# Residue changes in a minibinder against acetylglutamate kinase

The target is acetylglutamate kinase from Lactobacillaceae; the sequence shown may be one domain of it.

Target sequence: MKSHPVIIKIGGNTIPNLDQEFYTFLHQLQMQNRSIIIIHGGGPMISSLSEQLHLPVVKKNGIRVTDATTLAIAKMVLLGQAQPLLAQQLSAHGFKVVCKNAAMNHLLTGQAIDQATYGSVGTITKVNQTALQTPASQITVLAPLALDDQENWLNVNADEAAATIATLIHAEKLYLMTDVAGVLYEGHLISQLNHHLADQLASSHVIRSGMVPKIKAAFKAKTAGVNQVFITNQLCHPGTAIN

Starting binder, 63 residues: DDDDDDDDDDEEEEEEEEVRREIRKAFYKLRDEFDEPIYTGNPYALYQVYQALRSEIKRRRRR

Both the structures and the effects described here were computed, the effects being judged at the binding interface of predicted structures; none was measured.

## Helix 1 beside His54 and Met76 of the target

Trial 1 combined Arg20→Lys and Phe27→Met, both in the binder's first helix. With these changes in place, the binder was predicted to underperform the starting design by a wide margin. Arg20 had rested against the target's His54, while Phe27 had filled a patch made by the target's Leu53, Ala72, Ile73 and Met76. The model could not place the variant reliably, so its new contacts are unknown. Methionine is greasy but lacks an aromatic ring, which may have mattered on that patch, though the pair cannot be separated. The starting design remained the current lead.

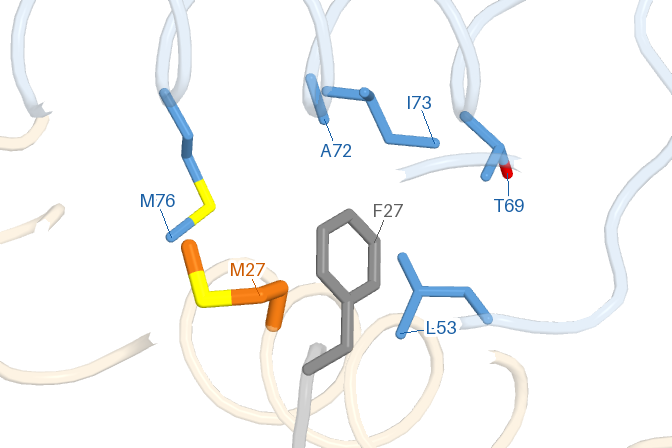
Phe27→Met, with the variant laid onto the earlier design's pose: the old side chain is gray, the new one orange, and the target's Leu53, Thr69, Ala72, Ile73 and Met76 are blue. Here and below, any dashes link polar atoms that lie close in one sampled model; the text follows the consensus of the predictions, so the two can differ.

## The start of helix 2, from Pro43 to Tyr47

Trial 2 made a single change, Leu46→Ser, in the binder's second helix. Predicted binding with Leu46→Ser worsened greatly. Leu46 had sat against the target's Leu79, one greasy side chain on another. Serine is smaller and polar, so it probably offered that leucine little in return. No dependable placement emerged for the variant, and this reading therefore rests on the lost leucine alone. The change was dropped.

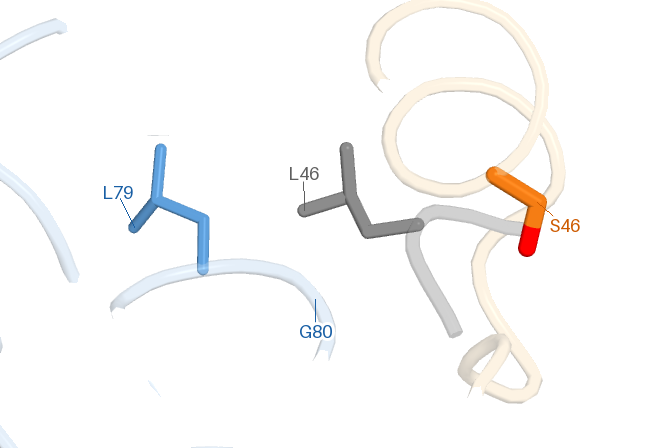
Leu46→Ser, drawn with the target's Leu79 and Gly80.

Trial 3 tested Pro43→Val, also in helix 2. The Pro43→Val variant showed much reduced predicted binding to the target. Pro43 had touched the target's Cys99. Valine is also apolar, so a simple loss of greasy character does not account for the result. Proline is the more rigid residue, and that stiffness may have helped to hold the binder's shape, but the model gave no trustworthy position from which to check. The starting design stayed in the lead.

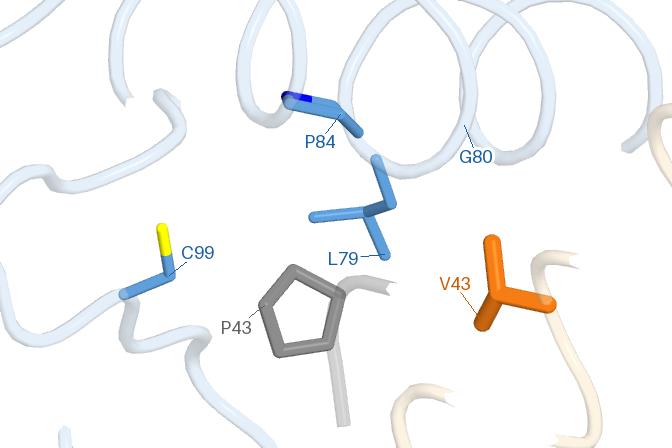
Pro43→Val, with the variant laid onto the earlier design's pose, beside the target's Leu79, Gly80, Pro84 and Cys99.

Trial 4 replaced an aromatic residue of helix 2 with a polar one, Tyr47→Gln. After this change, the binder was predicted to bind far tighter than the lead. Tyr47 had lain against the target's Pro84, and Gln47 kept that contact. Glutamine therefore served at this position without an aromatic ring, but one preserved contact does not explain so large a predicted gain. Tyr47→Gln was carried forward, and the variant became the current lead.

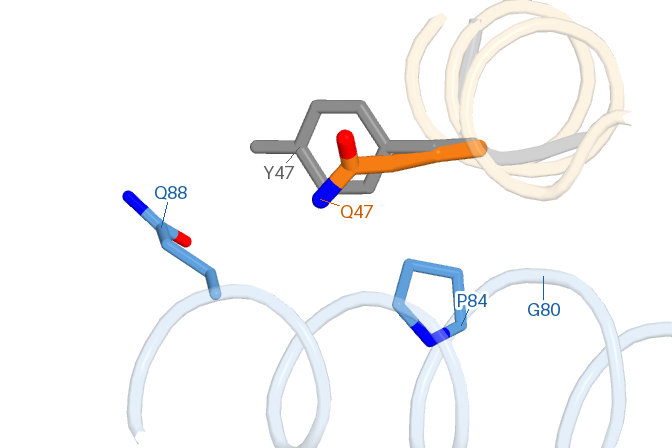
Tyr47→Gln, drawn with the target's Gly80, Pro84 and Gln88.

## Both helices along the target's Leu53, Met76 and Leu79

Trial 5 returned to helix 1 with Phe27→Ser and Ile38→Val. The binder was changed at two apolar positions, and what followed for predicted binding was severe impairment. Phe27 still covered the target's Leu53, Ala72, Ile73 and Met76. Ile38 touched the target's Leu79 and Trp153, and its backbone formed a hydrogen bond to the target's Asn101. Serine is small and polar, a poor match for a greasy patch, whereas valine is only slightly smaller than isoleucine. Phe27→Ser may thus have done more of the harm, but the pair was not split and the variant had no reliable pose. Neither change was kept.

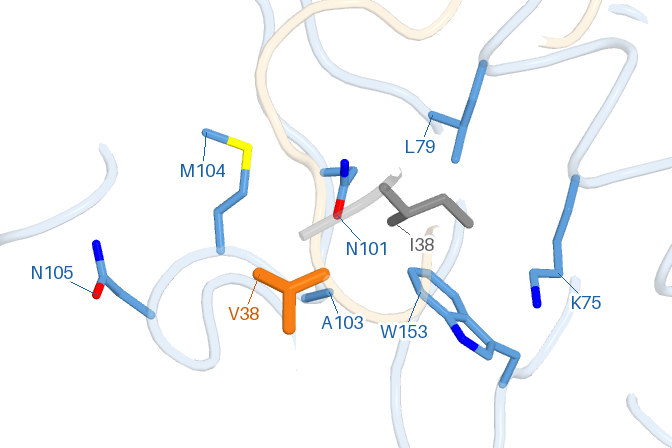
Ile38→Val, with the variant laid onto the earlier design's pose, near the target's Lys75, Leu79, Asn101, Ala103, Met104, Asn105 and Trp153.

Trial 6 paired Tyr39→Phe in helix 1 with Tyr50→Gln in helix 2. For this pair, the predicted outcome was a large loss of affinity. Tyr39 had touched the target's Ala103. Tyr50 had lain over the target's Met76, Gly80 and Gln81, with a hydrogen bond to Gln81. Phenylalanine keeps the ring of tyrosine but loses its hydroxyl; glutamine can still form hydrogen bonds but has no ring to cover Met76. Either loss might have contributed, and the model offered no settled contacts to decide between them. The lead from trial 4 stood.

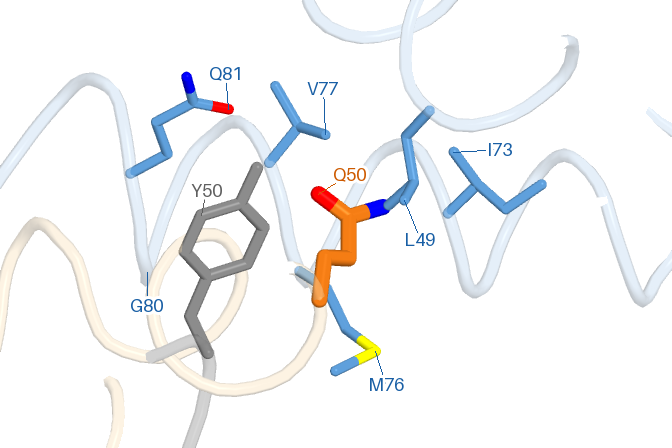
Tyr50→Gln, with the variant laid onto the earlier design's pose, beside the target's Leu49, Ile73, Met76, Val77, Gly80 and Gln81.

Trial 7 made two conservative swaps, Ile23→Val in helix 1 and Leu46→Met in helix 2. With both in place, the binder was predicted to underperform the current lead by a wide margin. Ile23 had made only slight contact with the target's Gln52 and Leu53, while Leu46 had sat against the target's Leu79. All four side chains involved are apolar, so polarity cannot explain the drop. A difference in shape at position 46 is possible, but the variant's placement was too uncertain to show one. Both changes were discarded.

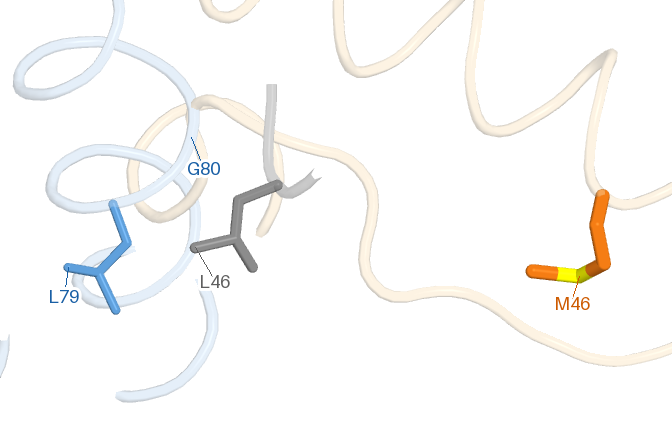
Leu46→Met, with the variant laid onto the earlier design's pose, beside the target's Leu79 and Gly80.

Trial 8 changed two helix 1 residues, Phe27→Ile and Asp35→Ala. Predicted binding with this pair worsened greatly. Phe27 had covered the target's Leu53, Ala72, Ile73 and Met76, and Asp35 had formed a salt bridge with the target's Lys75. Isoleucine is greasy but not aromatic, and alanine has no charge to offer a lysine. The loss of that charge pairing is a plausible part of the result, although the two effects were not isolated and no firm pose was obtained. The lead did not change.

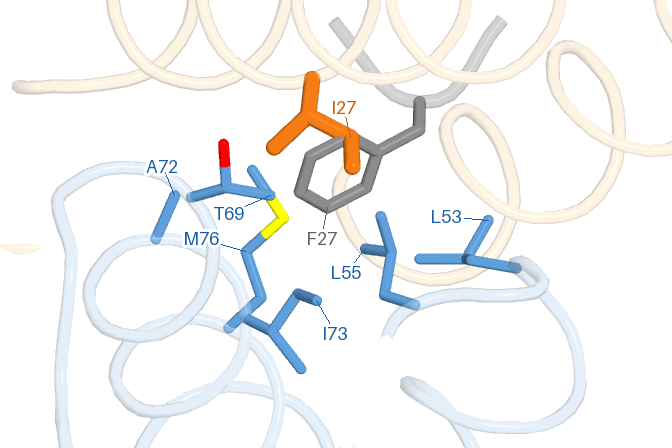
Phe27→Ile, drawn with the target's Leu53, Leu55, Thr69, Ala72, Ile73 and Met76.

Trial 9 tested Leu46→Ile alone in helix 2. The Leu46→Ile variant showed much reduced predicted binding to the target. Leucine and isoleucine are equally greasy and similar in size; they differ in where the side chain branches. That difference in shape may have disturbed the fit against the target's Leu79, but the model could not position the variant well enough to confirm it. Leu46 was retained.

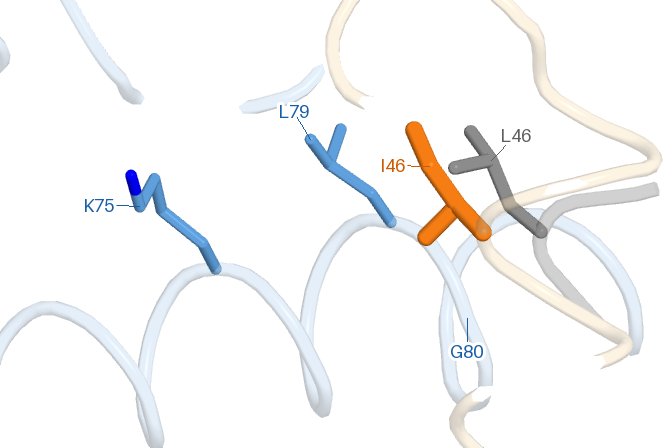
Leu46→Ile, drawn with the target's Lys75, Leu79 and Gly80.

## The end of helix 2 and the charged side of helix 1

Trial 10 replaced two arginines near the end of helix 2, Arg54→Gln and Arg61→His. After these changes, the binder was predicted to bind tighter than the lead. Gln54 kept the hydrogen bond that Arg54 had made to the target's Gln52. His61 kept the one to the target's His54 but lost the one to the backbone of Gln52. Elsewhere, the binder's Arg24 came to rest against the target's Leu55 and its Ile57 against Gln52, while Tyr50 lost its contact with Met76. Side chains with less charge could evidently retain much of the modelled hydrogen bonding here. Both changes were carried forward together, so neither can claim the gain.

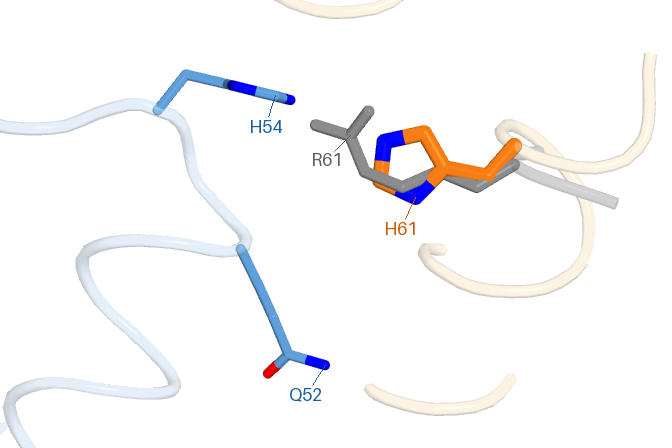
Arg61→His, drawn with the target's Gln52 and His54.

Trial 11 placed alanine at two helix 1 positions, Arg31→Ala and Pro37→Ala. The binder was changed at both, and what followed for predicted binding was an enhancement. Arg31 had lain against the target's Ala72; Ala31 made only light contact with Ala72 and Met76. A small, uncharged side chain may suit those apolar neighbors better than arginine does. Position 37 had no steady contact with the target before or after, so the contacts say nothing about its share. Both changes were kept, giving a new current lead.

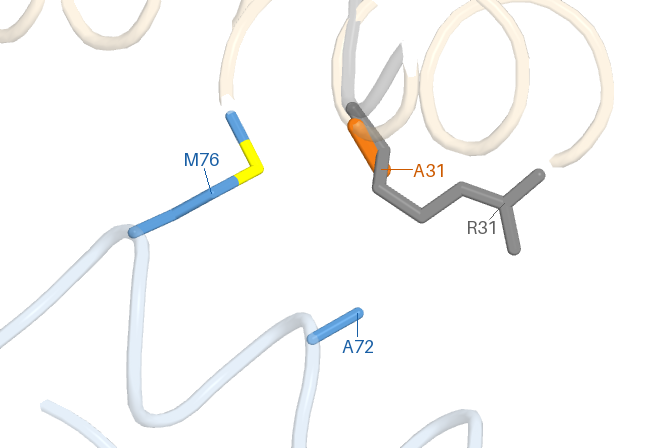
Arg31→Ala, drawn with the target's Ala72 and Met76.

## Tyr50, Leu46 and Asp35 around the target's Leu79

Trial 12 exchanged one aromatic residue of helix 2 for a larger one, Tyr50→Trp. The predicted outcome was essentially no change in affinity. Tyr50 had touched the target's Gly80 and Gln81 and had hydrogen-bonded to Gln81. Trp50 kept both contacts and added the target's Leu49 and Val77, but lost the hydrogen bond. The binder's Arg24 also lost its contact with His54, and Gln54 its hydrogen bond to Gln52. The wider apolar coverage may simply have offset the lost polar contacts. Tyr50 stayed in the lead.

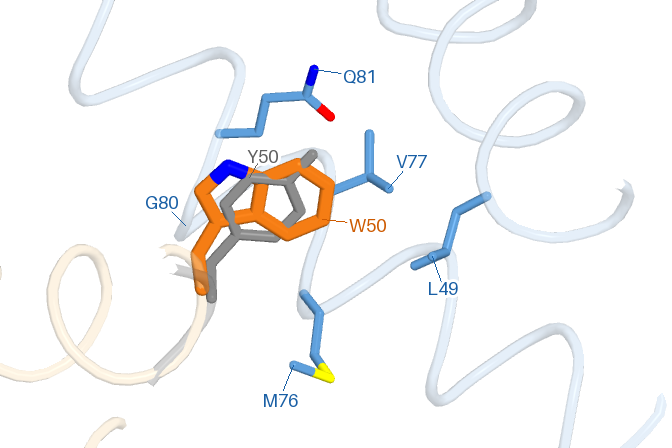
Tyr50→Trp, drawn with the target's Leu49, Met76, Val77, Gly80 and Gln81.

Trial 13 combined Phe27→Met in helix 1 with Leu46→Ile in helix 2. With both in place, the binder was predicted to underperform the lead by a wide margin. This time the new contacts could be read. Met27 kept the target's Leu53 and Met76 but lost Ala72 and Ile73, while Ile46 still met Leu79. Tyr50 gained Met76, whereas Arg24 lost His54 and Ile57 lost Gln52. The reduced coverage at position 27 fits the need for a broad aromatic side chain, though the pair leaves this unproven. The lead was unaltered.

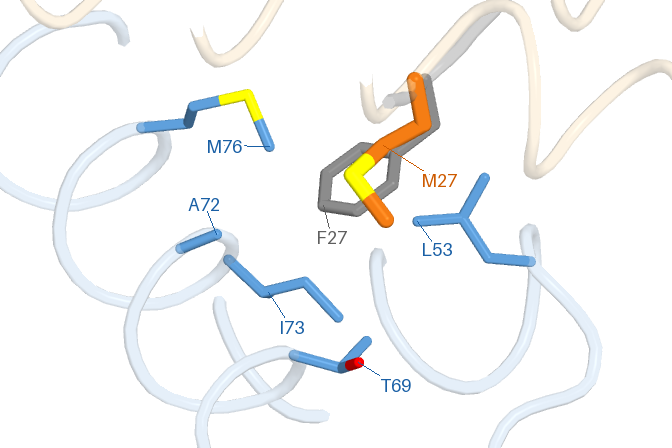
Phe27→Met, drawn with the target's Leu53, Thr69, Ala72, Ile73 and Met76.

Trial 14 repeated Leu46→Ser, now in the improved lead. Predicted binding with Leu46→Ser held at about the same level. Ser46 made only faint contact with the target's Leu79 and Gly80, a clear step down from leucine, while the binder's Ile38 gained contact with the target's Lys75. That gain may have compensated in part. The same change had been strongly unfavorable in the starting design, so its predicted cost depended on the surrounding sequence. With no advantage shown, leucine was kept.

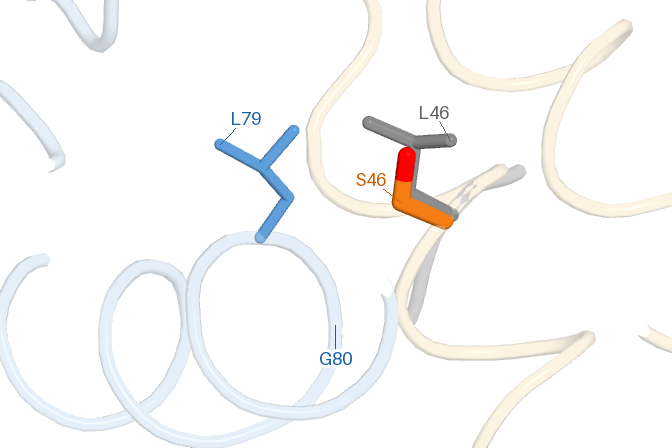
Leu46→Ser, drawn with the target's Leu79 and Gly80.

Trial 15 tested Asp35→Trp in helix 1. The Asp35→Trp variant showed reduced predicted binding to the target. Asp35 had held the target's Lys75 in a salt bridge. Trp35 lay against Lys75 and Trp153 instead, and the binder's Arg24 lost its contact with His54. The added aromatic contact apparently did not repay the lost charge pairing. Asp35 was kept.

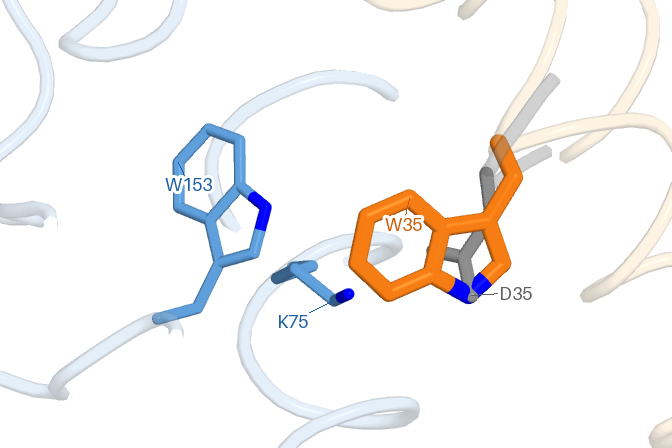
Asp35→Trp, drawn with the target's Lys75 and Trp153.

## The resulting complex

The lead set in trial 11 was the overall best, and it was predicted to bind far better than the starting design. It carried Tyr47→Gln, Arg54→Gln, Arg61→His, Arg31→Ala and Pro37→Ala. In its final model, Gln47 also formed a hydrogen bond to the target's Gln88, and Tyr39 formed one to Trp153.

Final binder sequence: DDDDDDDDDDEEEEEEEEVRREIRKAFYKLADEFDEAIYTGNPYALQQVYQALQSEIKRRHRR

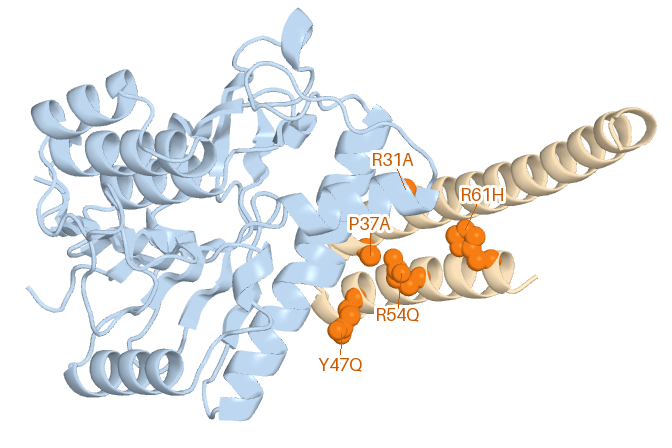
The whole final complex, with the target pale blue, the binder pale orange, and the side chains that differ from the start shown as orange spheres.

## What this target wants from a binder

The predictions favor an aromatic side chain at position 27, against the target's Leu53, Ala72, Ile73 and Met76. Methionine, serine and isoleucine all fared far worse there, although each arrived with a second change. Position 35 favors an acid to pair with Lys75: tryptophan alone was worse, and alanine failed in company with a change at position 27.

In helix 2, proline is favored over valine at position 43. Leucine is the safest choice at position 46, facing Leu79. Isoleucine alone was predicted to be much worse, while serine ranged from strongly unfavorable to neutral as the background changed. Position 47 favors glutamine over tyrosine, the clearest single gain. Position 50 appears to want an aromatic residue, since tryptophan matched tyrosine; glutamine did poorly, but only alongside Tyr39→Phe.

Glutamine at position 54 with histidine at 61, and alanine at 31 with alanine at 37, are favored as pairs, their separate contributions unknown. Positions 20, 23, 38 and 39 were changed only in company, so their own preferences remain open. On these predictions, the things to avoid are small or polar replacements on the greasy patch around Met76, loss of the negative charge facing Lys75, and the assumption that a similar side chain will be a harmless one.